Nanobody side chains at the surface of a bacterial peptidase A2 protein

We start with a nanobody of 124 residues that has no reliably modelled position on its target, a bacterial peptidase A2 domain-containing protein, or possibly one domain of it. Every structure and binding verdict here comes from prediction, not measurement.

The target: MQLIRRYDLPFTSVSIAYRESTIEIPQVLVDTGSASTVISADLVDSIGIFPLPDDRIVTIRGVGGSEVVFRRRVDFLQVGEKKLTNFELEVGGMDYGFEINGILGMDFLVEAKAIINLHTMSLTFDS

The starting nanobody: QVQLVESGGGLVQAGGSLRLSCAASRYGVNLYLGAWFRRAPGKEREFVAAINLGSGHKYYADSVKGRFTISRDHAKNTVSLQMNSLRPEDTAVYYCAIDGREGDESEGELNPYWGQGTRVTVSA

Predicted complex (target, then binder):
Amino acid sequence: MQLIRRYDLPFTSVSIAYRESTIEIPQVLVDTGSASTVISADLVDSIGIFPLPDDRIVTIRGVGGSEVVFRRRVDFLQVGEKKLTNFELEVGGMDYGFEINGILGMDFLVEAKAIINLHTMSLTFDS
Amino acid sequence: QVQLVESGGGLVQAGGSLRLSCAASRYGVNLYLGAWFRRAPGKEREFVAAINLGSGHKYYADSVKGRFTISRDHAKNTVSLQMNSLRPEDTAVYYCAIDGREGDESEGELNPYWGQGTRVTVSA
Repeated sequence: MQLIRRYDLPFTSVSIAYRESTIEIPQVLVDTGSASTVISADLVDSIGIFPLPDDRIVTIRGVGGSEVVFRRRVDFLQVGEKKLTNFELEVGGMDYGFEINGILGMDFLVEAKAIINLHTMSLTFDS
Repeated sequence: QVQLVESGGGLVQAGGSLRLSCAASRYGVNLYLGAWFRRAPGKEREFVAAINLGSGHKYYADSVKGRFTISRDHAKNTVSLQMNSLRPEDTAVYYCAIDGREGDESEGELNPYWGQGTRVTVSA
């Protein structure tokens, strides 16, 4: 699939399903420098993803310092035709100095067997 | 050790306003997230609002967006919830939750601290 170049960085859309709702989230940065996939809390609240009393709250290293996220297991995360079921997202603020809606991190990219071709700006998945 | 004291609950007519406050007494604990949850009679605790105590980012449940405002006061170590346009369905015990960690670690899990709750009753 074709990645979109914005701010000289590779972006894609992702689809998230939670409790029988699905949302497509554009402007997700493909980031091999992030251990985890993080999605904007503002965008996923529409499908019922909020902090719960028993959620684990964590700090992670972000661009501007520490970021506060909560974790949520979703029914699937899908990028193009690649769907990973029962995937654990991190959900939090997206204050990165430019507009992004999330980060597609190494947790997805490795499990999905992603191949990133920066010459062609393409993302494919090995089988 | 963190001690949380909630205040500001009470009885109010529909359409009215209340301001809840949560004061944290802390010793050697860094605070990262403040939140409000509520429990209506016979129901489970549900999320209301949260604020990142570092960046100031705010989060709201759909049911309260546009009516409730979460805020922080760094000088007093308080997290507040301004509740406007109250409805009978907002009747609940409101709980302050603050997540923090001892020491200066930059990553990892936070410890949740809970208040005892403050009752809000909204009459028709």

Numbering runs sequentially along each chain, without an antibody scheme. Each trial makes one change to the parent sequence, the best design so far.

Would you expect L110I, in the binder's CDR3 loop, to help it engage the target? No, it should hinder predicted engagement. Isoleucine moves the side chain's branch nearer the backbone, but neither version can be placed reliably, so contacts cannot explain the loss.

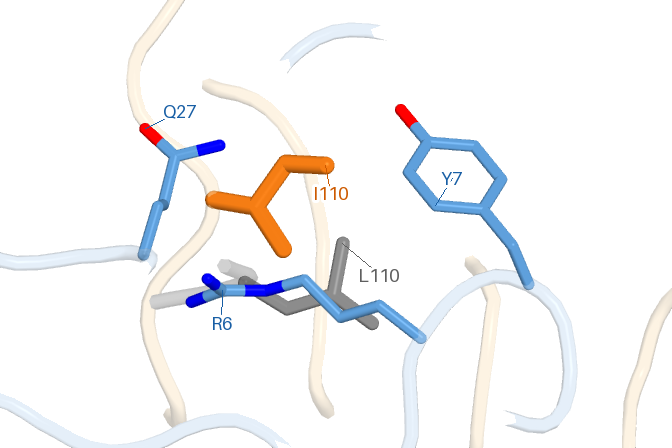
L110I near target R6, Y7 and Q27, with the old binder laid onto the new pose, the old side chain gray, the new orange and target residues blue. Dashes in these pictures mark polar contacts in a single prediction; the text counts only contacts that most of the models share.

What is your verdict on N52D in CDR2: tighter, looser, or the same binding? Far tighter, by prediction, and the change is carried forward. The binder now takes a definite position, with D52 against target V68. Aspartate keeps asparagine's shape and adds a negative charge, though touching a valine hardly explains so large a gain.

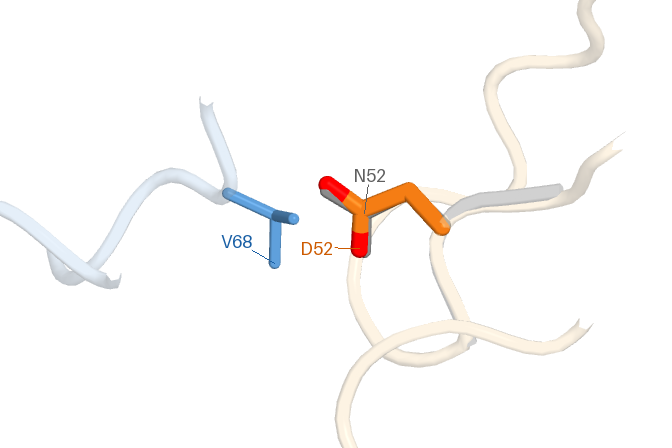
N52D beside target V68.

Does the G108K variant, altered in CDR3, bind more tightly than the parent sequence? No, less tightly in the model. Glycine's backbone hydrogen-bonds to T59 in a target strand, whereas lysine only grazes V58 and T59. Binder S106 also loses its bonds to target T59 and S66, and binder E107 leaves target I60, suggesting that this stretch of loop is disturbed.

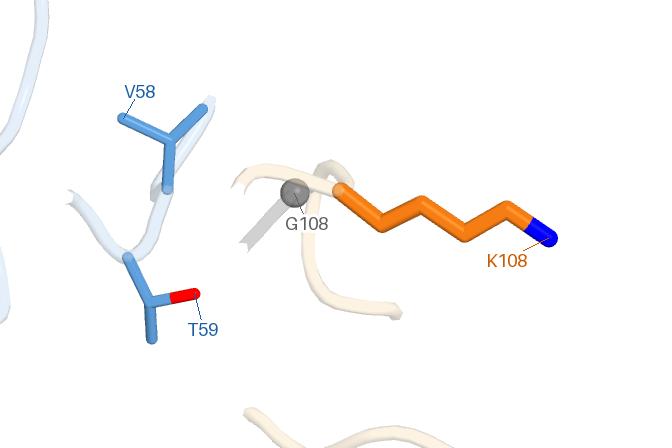
G108K beside target V58 and T59.

Should Y59E in CDR2 help engagement? No, it is predicted to hinder it greatly. Tyrosine rests against target A41 and hydrogen-bonds to the backbone of target G93; with glutamate, the binder's placement becomes uncertain. A negative charge may be unwelcome near target D42 and D45.

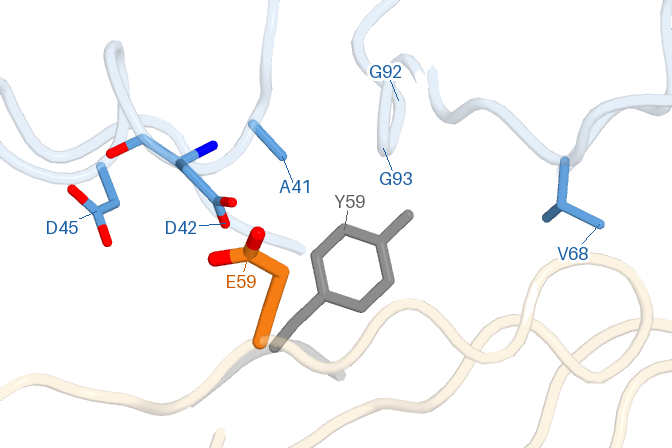
Y59E laid onto the earlier pose, with target A41, D42, D45 and G93.

Tighter, looser, or the same for D99G in CDR3? Looser, the model says. Aspartate touches target I57, while glycine makes no lasting contact. Binder D52 gains a hydrogen bond to the backbone of target V68, apparently too little to make up for the missing side chain.

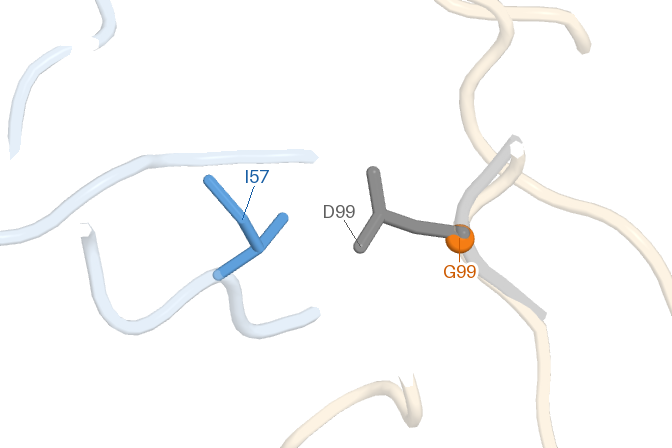
D99G beside target I57.

Does Y59L bind more tightly than the parent sequence? No, far less tightly, by prediction. Tyrosine's contacts with target A41 and G93 again give way to an unsettled complex. Leucine is uncharged, so charge cannot be the whole story here; its inability to donate a side-chain hydrogen bond may matter.

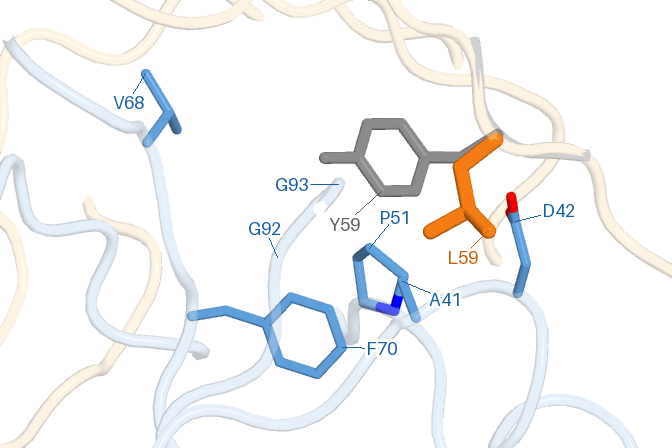
Y59L laid onto the earlier pose, with target A41, P51, F70 and G93.

Would you expect D99Y to help? Yes, predicted engagement improves, and Y99 joins the parent sequence. Like aspartate, tyrosine lies against target I57, although binder L33 now loses touch with that residue. An aromatic ring probably covers this hydrophobic side chain better than either a small acid or glycine can.

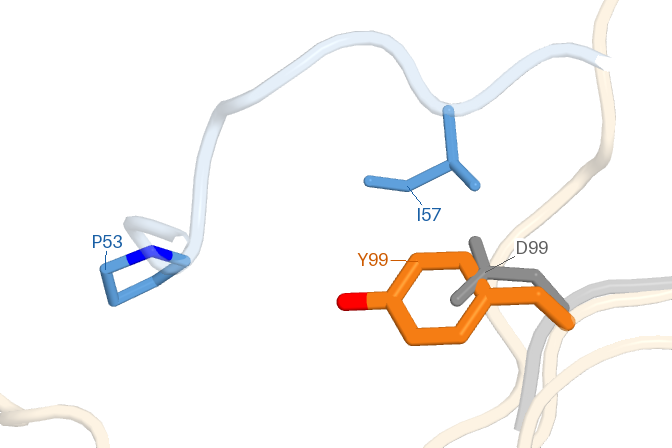
D99Y beside target P53 and I57.

Your verdict on G108R: tighter, looser, or the same? About the same in the model, so glycine stays. Arginine preserves the backbone bonds to target T59, adds another hydrogen bond there, leans on V58 and forms a salt bridge with target E90. However, it approaches the target's positive R71, and binder S106 and E107 lose the same contacts as with lysine. The gains and losses seem to cancel.

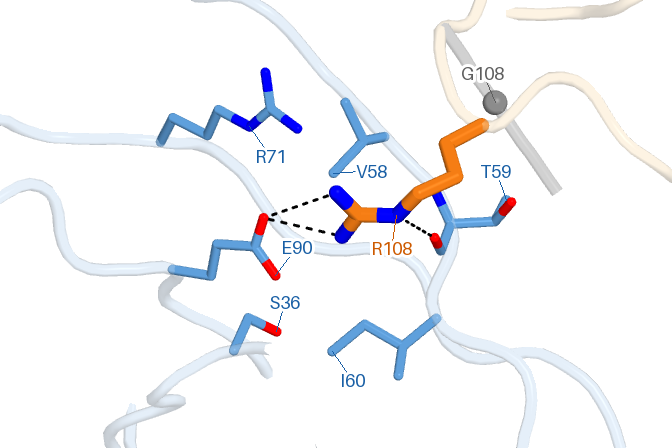
G108R among target V58, T59, R71 and E90.

Does Y59Q bind more tightly than the parent sequence? No, about as tightly, by prediction, and tyrosine is retained. Glutamine lacks the bond to target G93 and only brushes A41 and nearby target residues, so contacts do not explain the tolerance. Perhaps it matters that glutamine and tyrosine, unlike glutamate and leucine, are both neutral and polar.

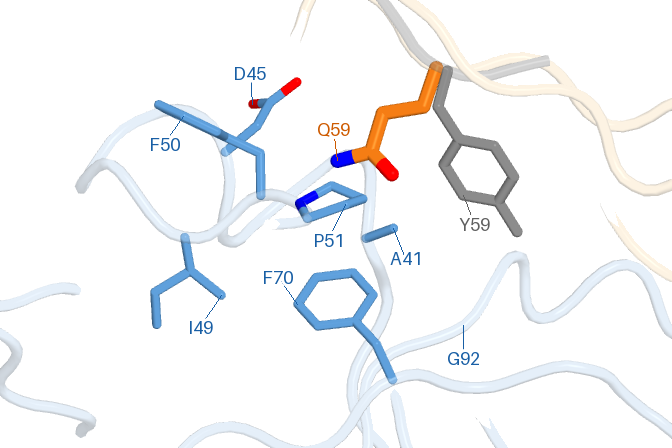
Y59Q among target A41, D45, F50 and F70.

Would H57R in CDR2 help the binder engage? No, the model expects it to hinder. Histidine hydrogen-bonds to target D42 and D95 and nestles against G93 and D95. Arginine keeps the G93 contact and forms a salt bridge with D42, but lets go of D95. Reaching both acids appears more valuable than pairing a full charge with one.

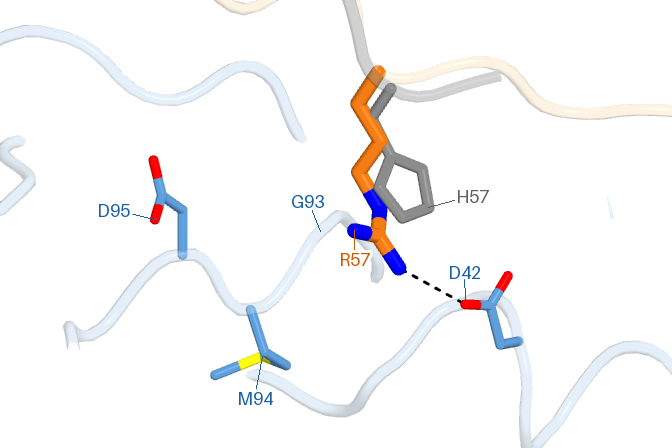
H57R beside target D42, G93 and D95.

Is binding tighter, looser, or the same with D52G? Far looser, as computed. The contact with target V68 disappears, and binder H57 loses its hold on target D95. Aspartate may help organize CDR2, and since the similarly sized asparagine also fares poorly, its charge probably counts.

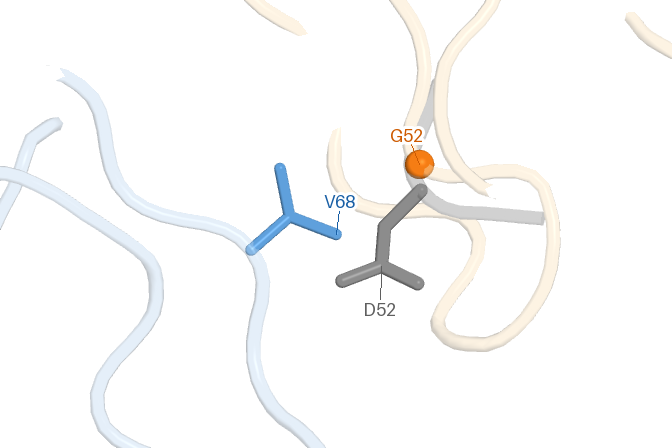
D52G beside target V68.

Does S106Q in CDR3 give tighter binding than the parent sequence? No, predicted binding is about equal, and serine stays. Both residues hydrogen-bond to target T59 and S66 through their backbone, which likely explains why the side chain makes little difference.

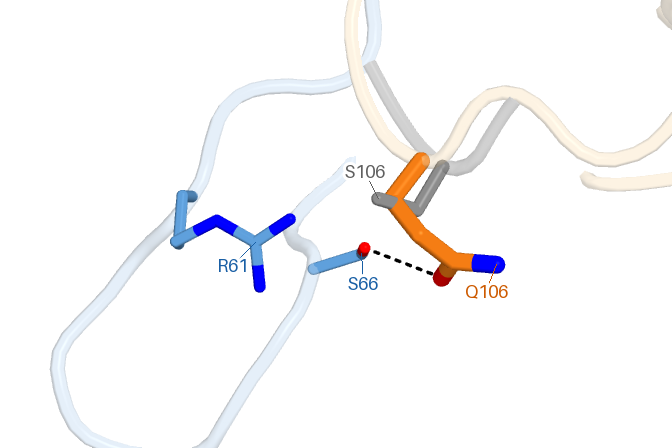
S106Q beside target R61 and S66.

Would you expect L33F in CDR1 to help? Yes, it should, according to the model, and F33 enters the parent sequence. Leucine at this stage touches only target V68, while phenylalanine spans V68 and I57. Binder L110 loses contact with target V58, but bridging the hydrophobic pair seems worth that price.

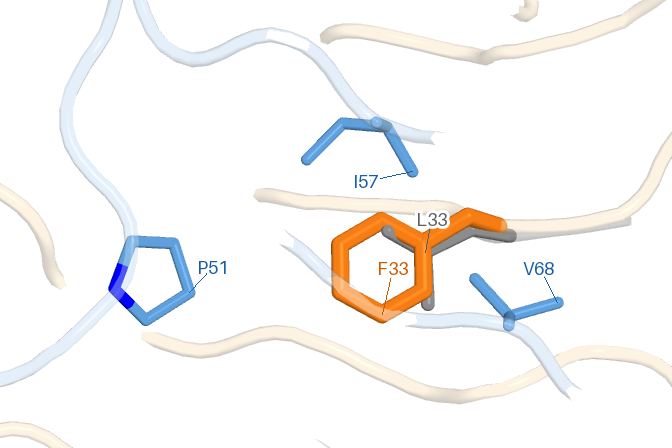
L33F beside target P51, I57 and V68.

Tighter, looser, or the same for E107Q in CDR3? Much the same, by prediction, so glutamate remains. Glutamine still lies against target I60 but gives up every contact with target R61, including a salt bridge and a hydrogen bond. Such charge pairs can add little when water competes for them, which may be the case here.

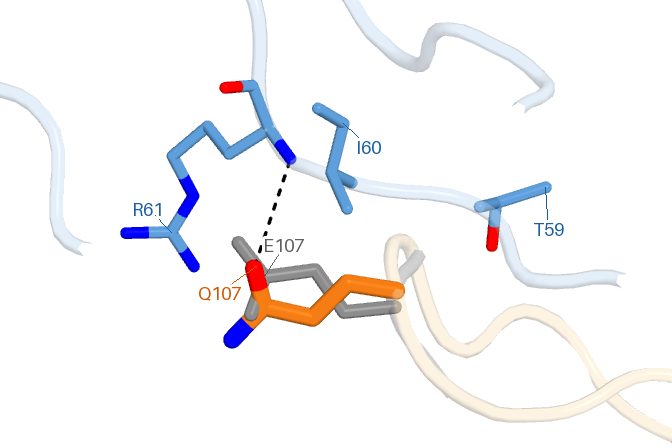
E107Q beside target T59, I60 and R61.

Does F33G bind more tightly than the parent sequence? No, less tightly in the model. Removing the ring removes its contacts with target I57 and V68. Binder F37, D52 and Y59 pick up contacts with target P51, V68 and G92 respectively, but these apparently cannot replace the lost hydrophobic cover.

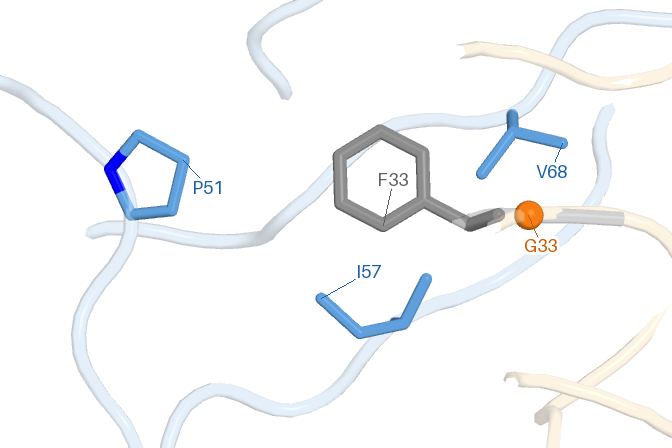
F33G beside target P51, I57 and V68.

Should F33M help engagement? No, it is expected to hinder it. Methionine keeps target V68 but misses I57, and binder L110's return to target V58 does not compensate. As with leucine, being hydrophobic seems insufficient without the breadth of the ring.

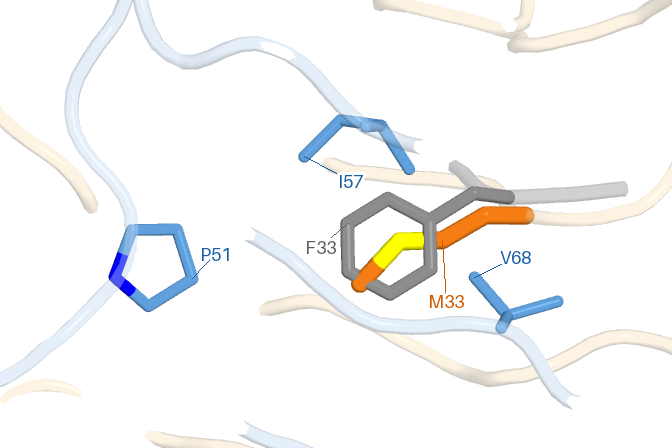
F33M beside target P51, I57 and V68.

What is your verdict on H57P? Far looser, by prediction. Proline still touches target G93, but cannot make histidine's hydrogen bonds to D42 and D95, and its rigid backbone may strain CDR2. New contacts from binder F37 and Y59 to target P51 and G92 do not rescue it.

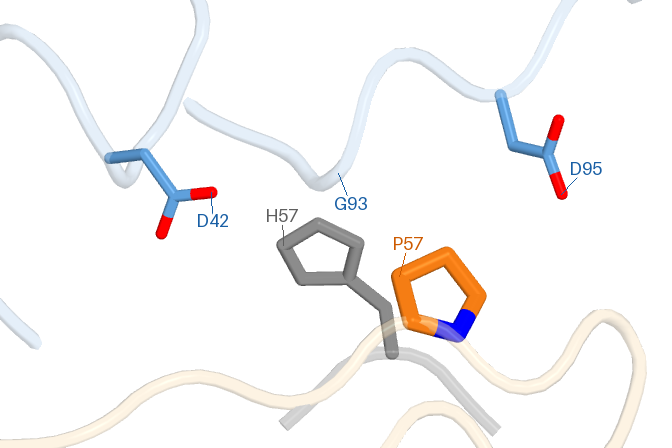
H57P beside target D42, G93 and D95.

Does L110W bind more tightly than the parent sequence? No, far less tightly, as modelled. Tryptophan keeps leucine's backbone bond to target I57 and its contact with T59, but no longer fits snugly against I57. Binder R101 also loses its hydrogen bond to target T59. Contacts appear at target P51 and F70, and binder D62 moves clear of the like-charged target D45, suggesting that the bulky ring shifts the binder at a net cost.

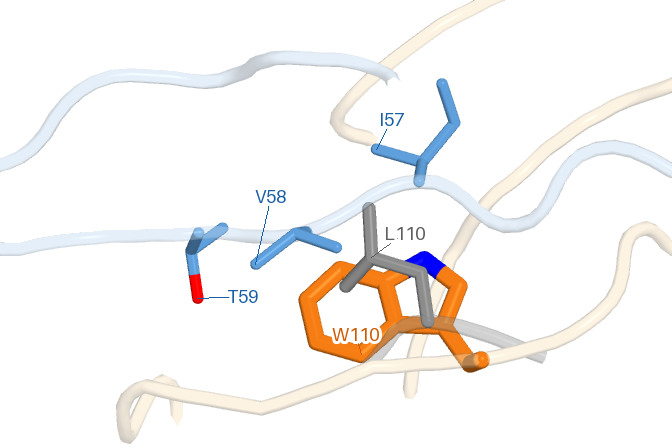
L110W beside target I57, V58 and T59.

The best design overall carries N52D, D99Y and L33F. It has a confidently modelled interface and is predicted to bind far better than the start.

Its sequence: QVQLVESGGGLVQAGGSLRLSCAASRYGVNLYFGAWFRRAPGKEREFVAAIDLGSGHKYYADSVKGRFTISRDHAKNTVSLQMNSLRPEDTAVYYCAIYGREGDESEGELNPYWGQGTRVTVSA

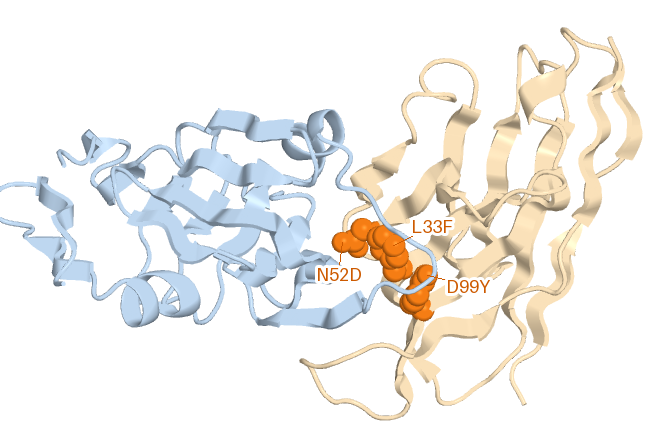
The final complex, with the target pale blue, the binder pale orange and the side chains that differ from the start as orange spheres.

So what does this target want from a binder? The predictions favor aromatic cover for its hydrophobic I57 and V68, supplied by binder F33 and Y99. Along the target strand from I57 to R61, they favor backbone hydrogen bonds from CDR3, with leucine at binder position 110 and glycine at 108, where arginine is also tolerated. Binder positions 106 and 107 accept glutamine. Framework residues F37, R45, F47 and W114 cover the target loop from F50 to P53, although no trial tests them.

In CDR2, the predictions favor aspartate at 52, histidine at 57 to link target D42 and D95, and a neutral polar side chain, tyrosine or glutamine, at 59. They argue against shrinking binder residues 33, 52 or 99, and against arginine or proline at 57, glutamate or leucine at 59, lysine at 108, and isoleucine or tryptophan at 110.